# Substitutions in a minibinder against an Actinomycetota cytoplasmic protein

The target is a cytoplasmic protein from Actinomycetota, or possibly one domain of it: MTGLHLSAEELEPVVKRLRRAQGQLTGVLKMIEEGRDCGDVVTQLAAVSKAIDRAGFSMIATGLEQCIQDGEDTTEAKKRLEKLFMSLA

The starting design is a 94-residue minibinder: SSQKELFEKLMGILKGKAAKKAAKVIREMVKALQSGEKVDKKKIEELKKRLKKVIKEANGGKLSDEDVEDYADFLMIEVFLGESEELKDFLKKN

Folding the sequences together gives this model.
Amino acid sequence: MTGLHLSAEELEPVVKRLRRAQGQLTGVLKMIEEGRDCGDVVTQLAAVSKAIDRAGFSMIATGLEQCIQDGEDTTEAKKRLEKLFMSLA
Amino acid sequence: SSQKELFEKLMGILKGKAAKKAAKVIREMVKALQSGEKVDKKKIEELKKRLKKVIKEANGGKLSDEDVEDYADFLMIEVFLGESEELKDFLKKN
Repeated sequence: MTGLHLSAEELEPVVKRLRRAQGQLTGVLKMIEEGRDCGDVVTQLAAVSKAIDRAGFSMIATGLEQCIQDGEDTTEAKKRLEKLFMSLA
Repeated sequence: SSQKELFEKLMGILKGKAAKKAAKVIREMVKALQSGEKVDKKKIEELKKRLKKVIKEANGGKLSDEDVEDYADFLMIEVFLGESEELKDFLKKN
């Protein structure tokens, strides 16, 4: 996101999703410590991974909105956002 | 992938009347972003808000606000970066 400065207000939805993912991850660690079933642990870990991906999508969407707001030639920013979006596989 | 999974789930939600309403908003969004003119932030925000409303109503209001936001964000990214073949097919059918 070089060249894109997003405010704390604009990033609030991203932070909320990351905090949720953080809490979920803490839960996974506790499940492991408790000796919970391996399948259950992996299922919860997959949920954490999806939450992180969603935070990434939210951040990219926020950056896109900023590019639109600027109203200038955003070709370079668009290319960077596309690369970032493709990296969230 | 997460992207494909989100798209497939969204297409299962947007059927019939809801699909036609969503397609109308998406087509307006495509037009706004591809016009080559300076795009008013208020217009994009309005379109995203309309899109979220259609998505929320499509499944009898069962979707969380968080899921609705995710779907709207995903669609906006798809439109901005160039419509995927799947999205183009959706618009063609609706």

The target site is almost entirely helical. Its hydrophobic surface includes Phe57, Ile60, Ala61, Leu64, Ile68, Leu81, Phe85 and Leu88, bordered by a basic patch containing Arg17, Arg20, Lys50 and Arg54. The binder lays helix 4 across both regions, with helix 1 near target Phe57 and helices 2 and 3 near target Ile68.

All structures and binding effects here are computed, with no experimental measurements behind them. Each round alters the binder and is compared with the baseline, the best design up to that point.

## Round 1: Asp70→Gln

Binder Asp70, on helix 4, forms salt bridges with target Arg17 and Arg54. With glutamine in its place, computed binding goes down. The variant cannot be placed reliably on the target, so its contacts are unknown, but a neutral amide is probably a poor substitute for a carboxylate between two arginines.

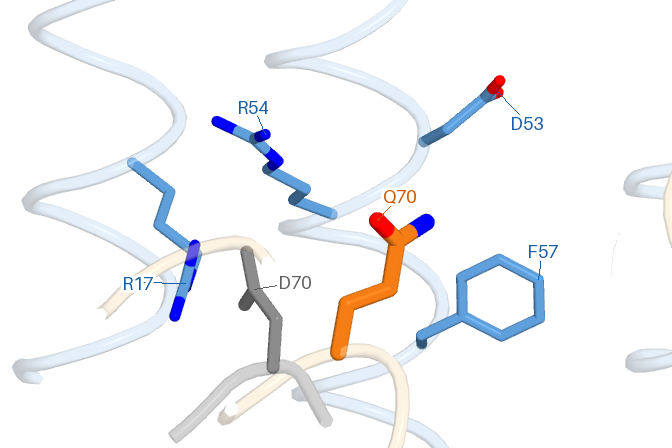
Asp70→Gln near target Arg17 and Arg54, with the old side chain gray, the new one orange and target residues blue. Dashes in these pictures mark polar contacts in a single prediction; a bond that most other predictions lack is treated as absent in the text.

## Round 2: Gln3→Asn

On helix 1, binder Gln3 rests against target Phe57 and Phe85 and hydrogen-bonds to the backbone of Phe85 and Leu88. Shortening it is predicted to be neutral, and the baseline keeps glutamine. Asn3 touches target Phe85 and Ala89 without those hydrogen bonds, suggesting that they are dispensable or that the new contact compensates.

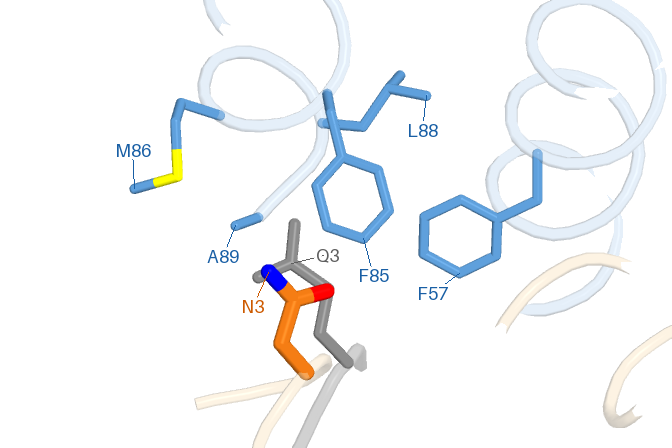
Gln3→Asn beside target Phe57, Phe85, Leu88 and Ala89.

## Round 3: Ser2→Pro

Binder Ser2 touches target Asp53 and hydrogen-bonds to it. Proline brings a predicted gain and enters the baseline. Pro2 gives up the hydrogen bond but contacts target Phe57, Leu88 and Ala89 as well as Asp53. Its ring likely covers more hydrophobic surface, and proline is generally well tolerated at the start of a helix.

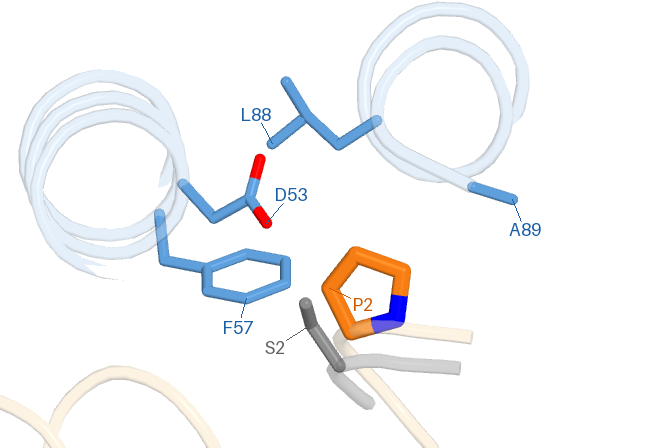
Ser2→Pro among target Asp53, Phe57, Leu88 and Ala89.

## Round 4: Phe80→Val/Glu83→Arg

Binder Phe80, on helix 4, lies against target Leu64, Ala77, Lys78 and Leu81, while the binder's loop residue Glu83 has no consistent partner. The pair is predicted to be harmless but offers no advantage and is not kept.

Val80 reaches only target Leu64 and Ile68, and Arg83 forms a salt bridge with target Glu82. The new charge pair may offset the reduced packing, though neither substitution is tested alone.

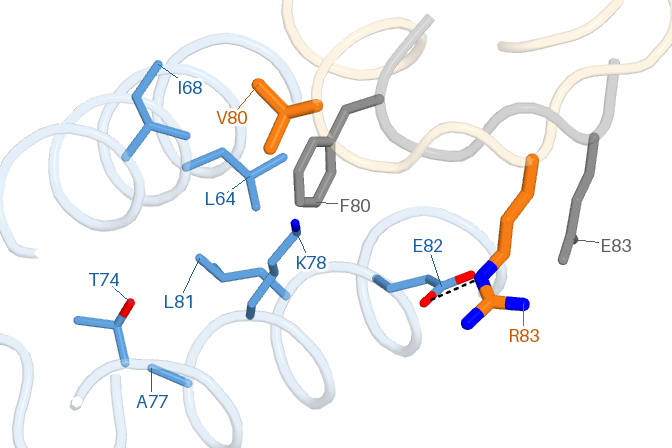
Phe80→Val/Glu83→Arg with target Leu64, Ile68, Lys78 and Glu82.

## Round 5: Gln3→Ile/Glu66→Asp

Binder Gln3 contacts target Phe57 and Phe85. Binder Glu66, on helix 4, forms salt bridges with target Lys16 and Arg20 and a backbone hydrogen bond with Arg17. The predicted effect of replacing both is negative.

Ile3 touches target Phe85 and Ala89, while Asp66 pairs with target Arg20 and Arg54, leaving Lys16 and Arg17. Binder Pro2 also loses target Phe57. Either rearrangement could be responsible.

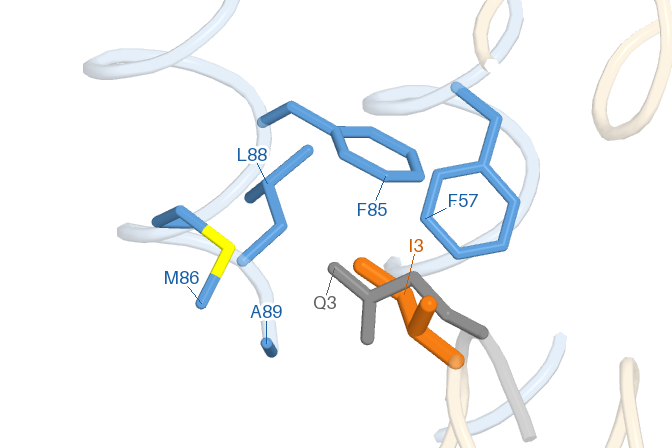
Gln3→Ile near target Phe57, Phe85 and Ala89.

## Round 6: Gln3→Glu

This substitution puts a charge on binder Gln3, which lies against target Phe57 and Phe85 and hydrogen-bonds to the latter's backbone. It is predicted to be deleterious. No dependable model of the complex emerges, but a plausible cost is stripping water from a carboxylate beside two aromatic rings.

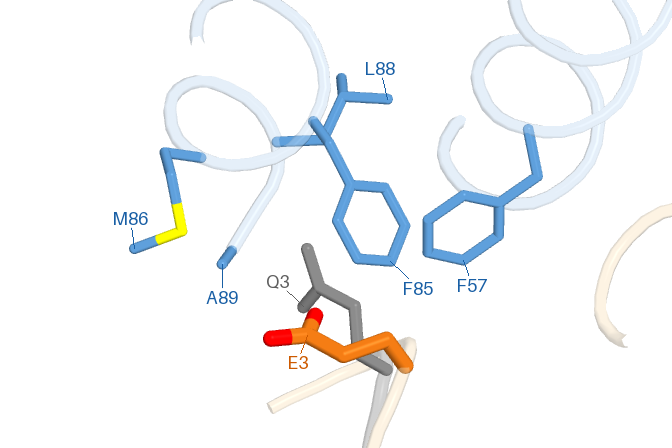
Gln3→Glu beside target Phe57 and Phe85.

## Round 7: Leu6→Met/Leu33→Phe

Binder Leu6, on helix 1, touches target Phe57, and binder Leu33, on helix 2, only grazes target Ile68. Computed binding goes up, and both substitutions join Pro2 in the baseline.

Met6 reaches target Arg54 as well as Phe57, and Phe33 sits against target Ile68. Nearby, binder Val39 gains a backbone hydrogen bond to that isoleucine, and binder Ile44 meets target Glu65 and Ile68. Fuller packing at either position could explain the result.

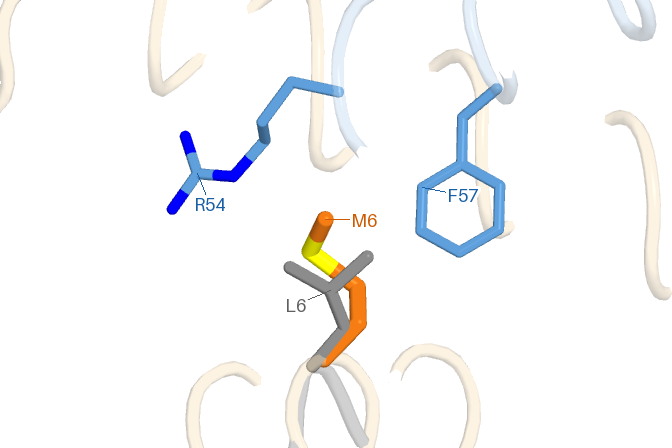
Leu6→Met next to target Arg54 and Phe57.

## Round 8: Pro2→Ser

Binder Pro2, nestled among target Asp53, Phe57, Leu88 and Ala89, returns to serine. The predicted loss is large. Ser2 merely brushes target Ala89, and binder Met6 loses target Arg54. Together with round 3, this suggests that the proline ring helps seat helix 1.

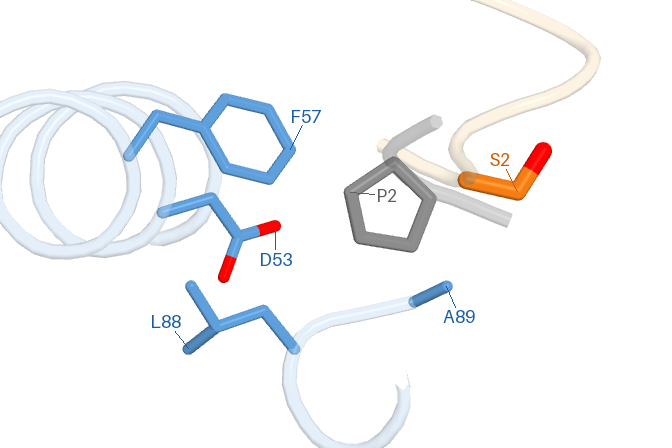
Pro2→Ser among target Asp53, Phe57, Leu88 and Ala89.

## Round 9: Phe33→Leu/Tyr71→Ile

Binder Phe33 contacts target Ile68, while binder Tyr71, on helix 4, makes only glancing contact with target Arg54. Together the substitutions are predicted to be very harmful. Leu33 still touches target Ile68, and Ile71 has no stable partner. These modest contact changes do not explain the size of the effect, which cannot be assigned to either position.

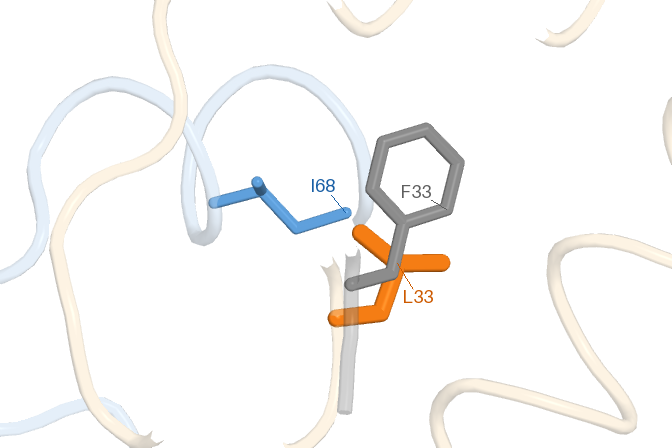
Phe33→Leu beside target Ile68.

## Round 10: Gln3→Thr/Asp67→Glu

Binder Gln3 hydrogen-bonds to the backbone of target Phe85, and binder Asp67, on helix 4, forms a salt bridge with target Arg54. Changing both gives a predicted loss.

Thr3 keeps the packing against target Phe57 and Phe85 but lacks the hydrogen bond, and Glu67 makes no lasting contact. Either may contribute. Note that preserving a charge need not preserve its salt bridge, which also depends on side-chain length.

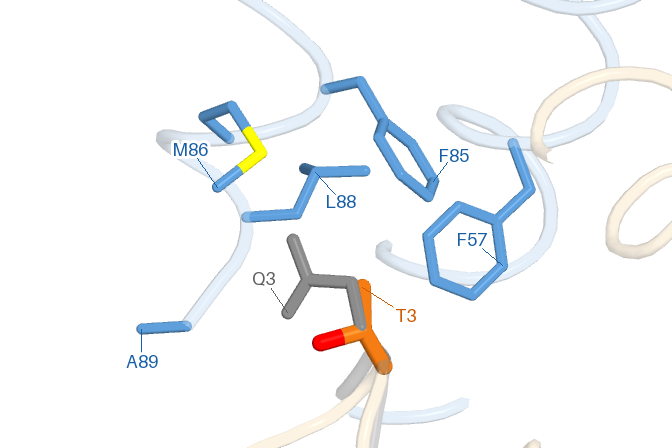
Gln3→Thr near target Phe57 and Phe85.

## Round 11: Met6→Gly/Ile44→Asn

Binder Met6 lies along target Arg54 and Phe57, and binder Ile44, on helix 3, meets target Glu65, Ile68 and Gln69. Computed binding goes down sharply.

Gly6 has no steady contact, and Asn44 offers only a hydrogen bond to target Glu65. Lost hydrophobic packing at either place is a likely cause, and glycine may also loosen helix 1.

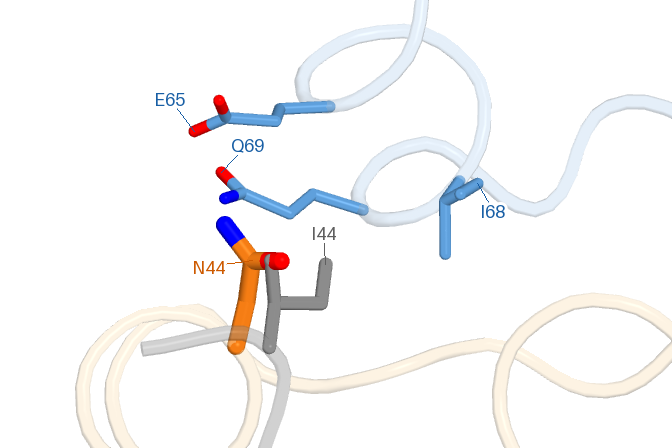
Ile44→Asn with target Glu65, Ile68 and Gln69.

## Round 12: Phe80→Trp

In the current baseline, binder Phe80 contacts target Leu64, Ile68 and Lys78. The larger ring has a negative predicted effect. Trp80 retains these partners and adds target Leu81, so the contacts alone do not explain the outcome. The bulky indole may fit with some strain.

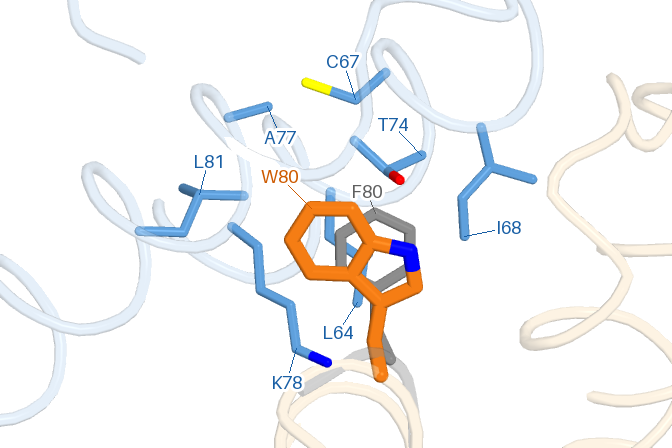
Phe80→Trp among target Leu64, Ile68, Lys78 and Leu81.

## Round 13: Lys9→Tyr/Ile77→Phe

Binder Lys9, on helix 1, sits near the like charges of target Lys50 and Arg54. Binder Ile77, on helix 4, fits among target Phe57, Ile60, Ala61, Leu64 and Phe85. This pair is predicted to be strongly deleterious.

Tyr9 finds no consistent partner, and Phe77 exchanges target Ala61 for target Leu81. Binder Pro2, Gln3 and Met6 all lose some packing. The ring at 77 may wedge the surfaces apart, although a cost from Tyr9 cannot be excluded.

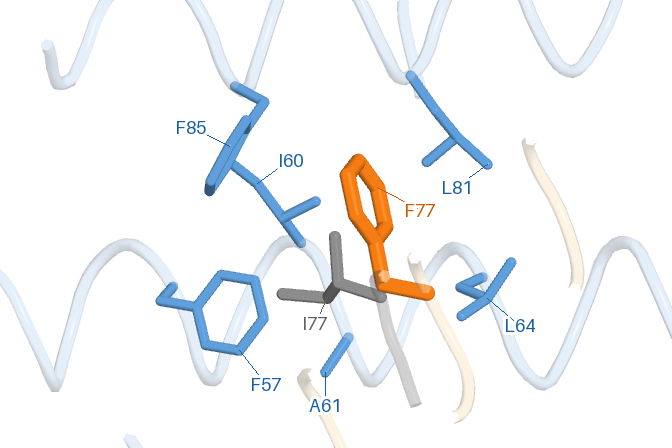
Ile77→Phe amid target Phe57, Ile60, Ala61, Leu64, Leu81 and Phe85.

## Round 14: Phe33→Ile

Binder Phe33, resting on target Ile68, now changes alone. Isoleucine is predicted to be harmful. Ile33 makes no steady contact, and binder Val39 loses its backbone hydrogen bond to target Ile68. Phenylalanine's longer reach probably matters at this edge of the site.

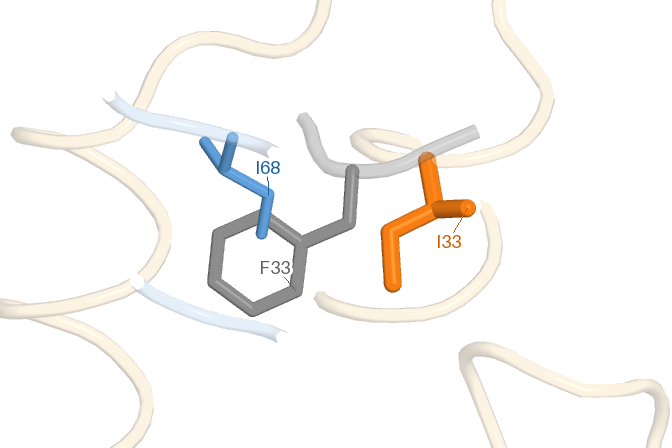
Phe33→Ile next to target Ile68.

## Round 15: Phe74→Ile

Binder Phe74, on helix 4, touches both target Phe57 and Phe85. A large predicted loss follows its replacement. Ile74 retains only target Phe57, and binder Ile77 loses its own contact with that ring. A shorter, branched side chain apparently cannot span the two aromatics.

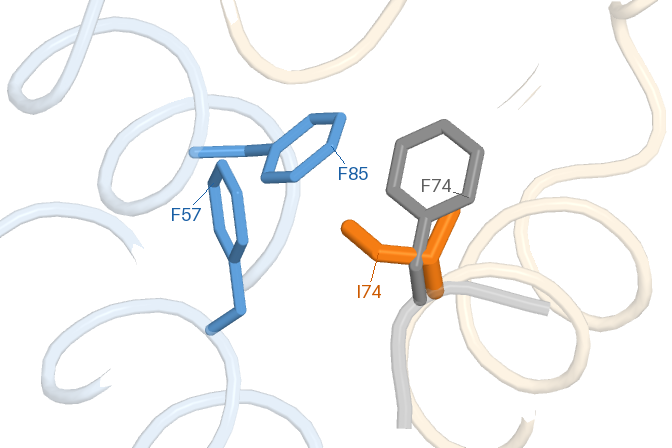
Phe74→Ile with target Phe57 and Phe85.

## Round 16: Phe74→Val

Valine is tried in place of the same binder ring between target Phe57 and Phe85. The predicted effect is strongly negative. Val74 also reaches only target Phe57, supporting the idea that this position needs size and shape as well as hydrophobicity. Both β-branched replacements may also suit the helix less well.

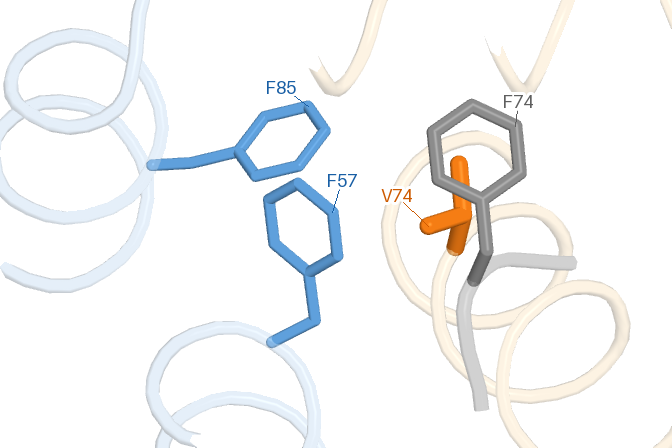
Phe74→Val with target Phe57 and Phe85.

## Round 17: Glu78→Leu

Binder Glu78, on helix 4, has no persistent contact with the target. Leucine is predicted to be beneficial and is carried into the baseline.

Leu78 lies against target Phe85, probably extending the hydrophobic interface where a carboxylate had little to offer. Contacts also shift farther away: binder Phe33 gains target Leu64, while binder Ile44 loses target Glu65 and Ile68.

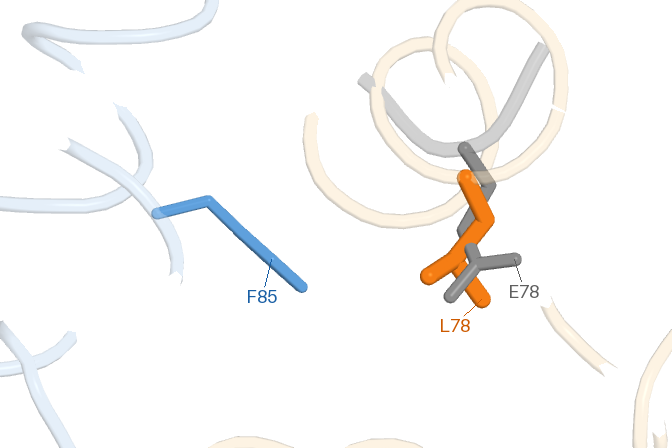
Glu78→Leu beside target Phe85.

## Round 18: Met6→Arg

Binder Met6 touches target Phe57 in this baseline. With arginine, computed binding goes down steeply. Arg6 still meets that ring, but binder Pro2 loses target Asp53, Phe57 and Leu88. Added positive charge near target Lys50 and Arg54 may push the start of helix 1 out of place.

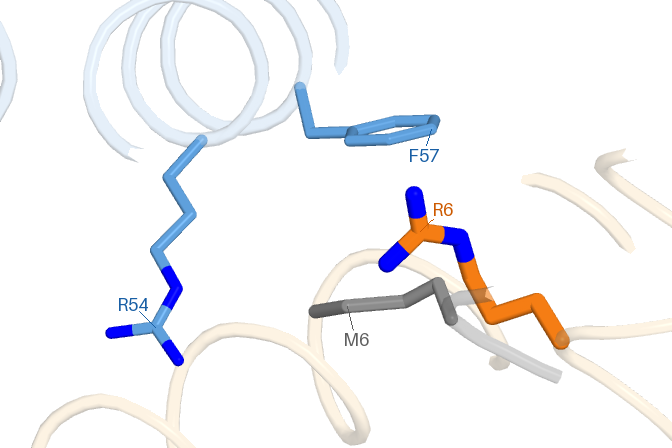
Met6→Arg near target Arg54 and Phe57.

## The final design

The best design carries Ser2→Pro/Leu6→Met/Leu33→Phe/Glu78→Leu. It shows a large predicted gain over the start, and its interface is modelled with confidence.

Its sequence is: SPQKEMFEKLMGILKGKAAKKAAKVIREMVKAFQSGEKVDKKKIEELKKRLKKVIKEANGGKLSDEDVEDYADFLMILVFLGESEELKDFLKKN

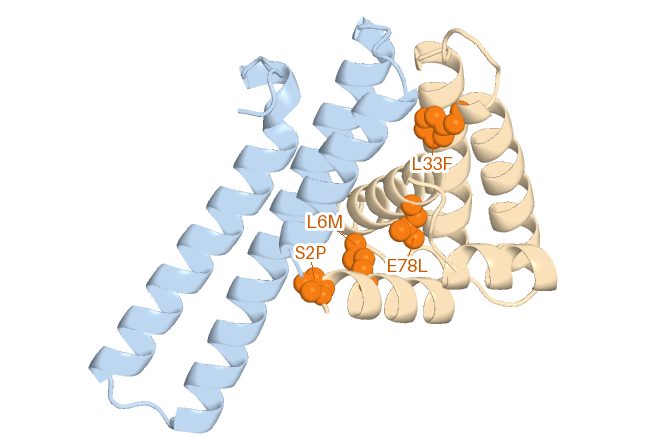
The final complex, with the target pale blue, the binder pale orange and side chains that differ from the start as orange spheres.

## What this target wants from a binder

The predictions favor close hydrophobic packing around target Phe57 and Phe85. On binder helix 4, that means an aromatic Phe74 spanning both rings, with aliphatic Ile77 and Leu78 alongside. On helix 1, they favor Pro2, a neutral amide (glutamine or asparagine) at 3, and a nonpolar chain such as methionine at 6. Toward target Leu64 and Ile68, the preferred design has phenylalanines at binder positions 33 and 80.

Opposite target Arg17, Arg20 and Arg54, the predictions favor keeping the binder's acids. The evidence is most direct for Asp70, since Glu66 and Asp67, like Ile77, change only in paired substitutions.

They argue against glutamate at binder position 3, arginine at 6, and smaller branched residues at 33 or 74. Extra bulk is not reliably helpful either: tryptophan at 80 touches more of the target yet lowers computed binding.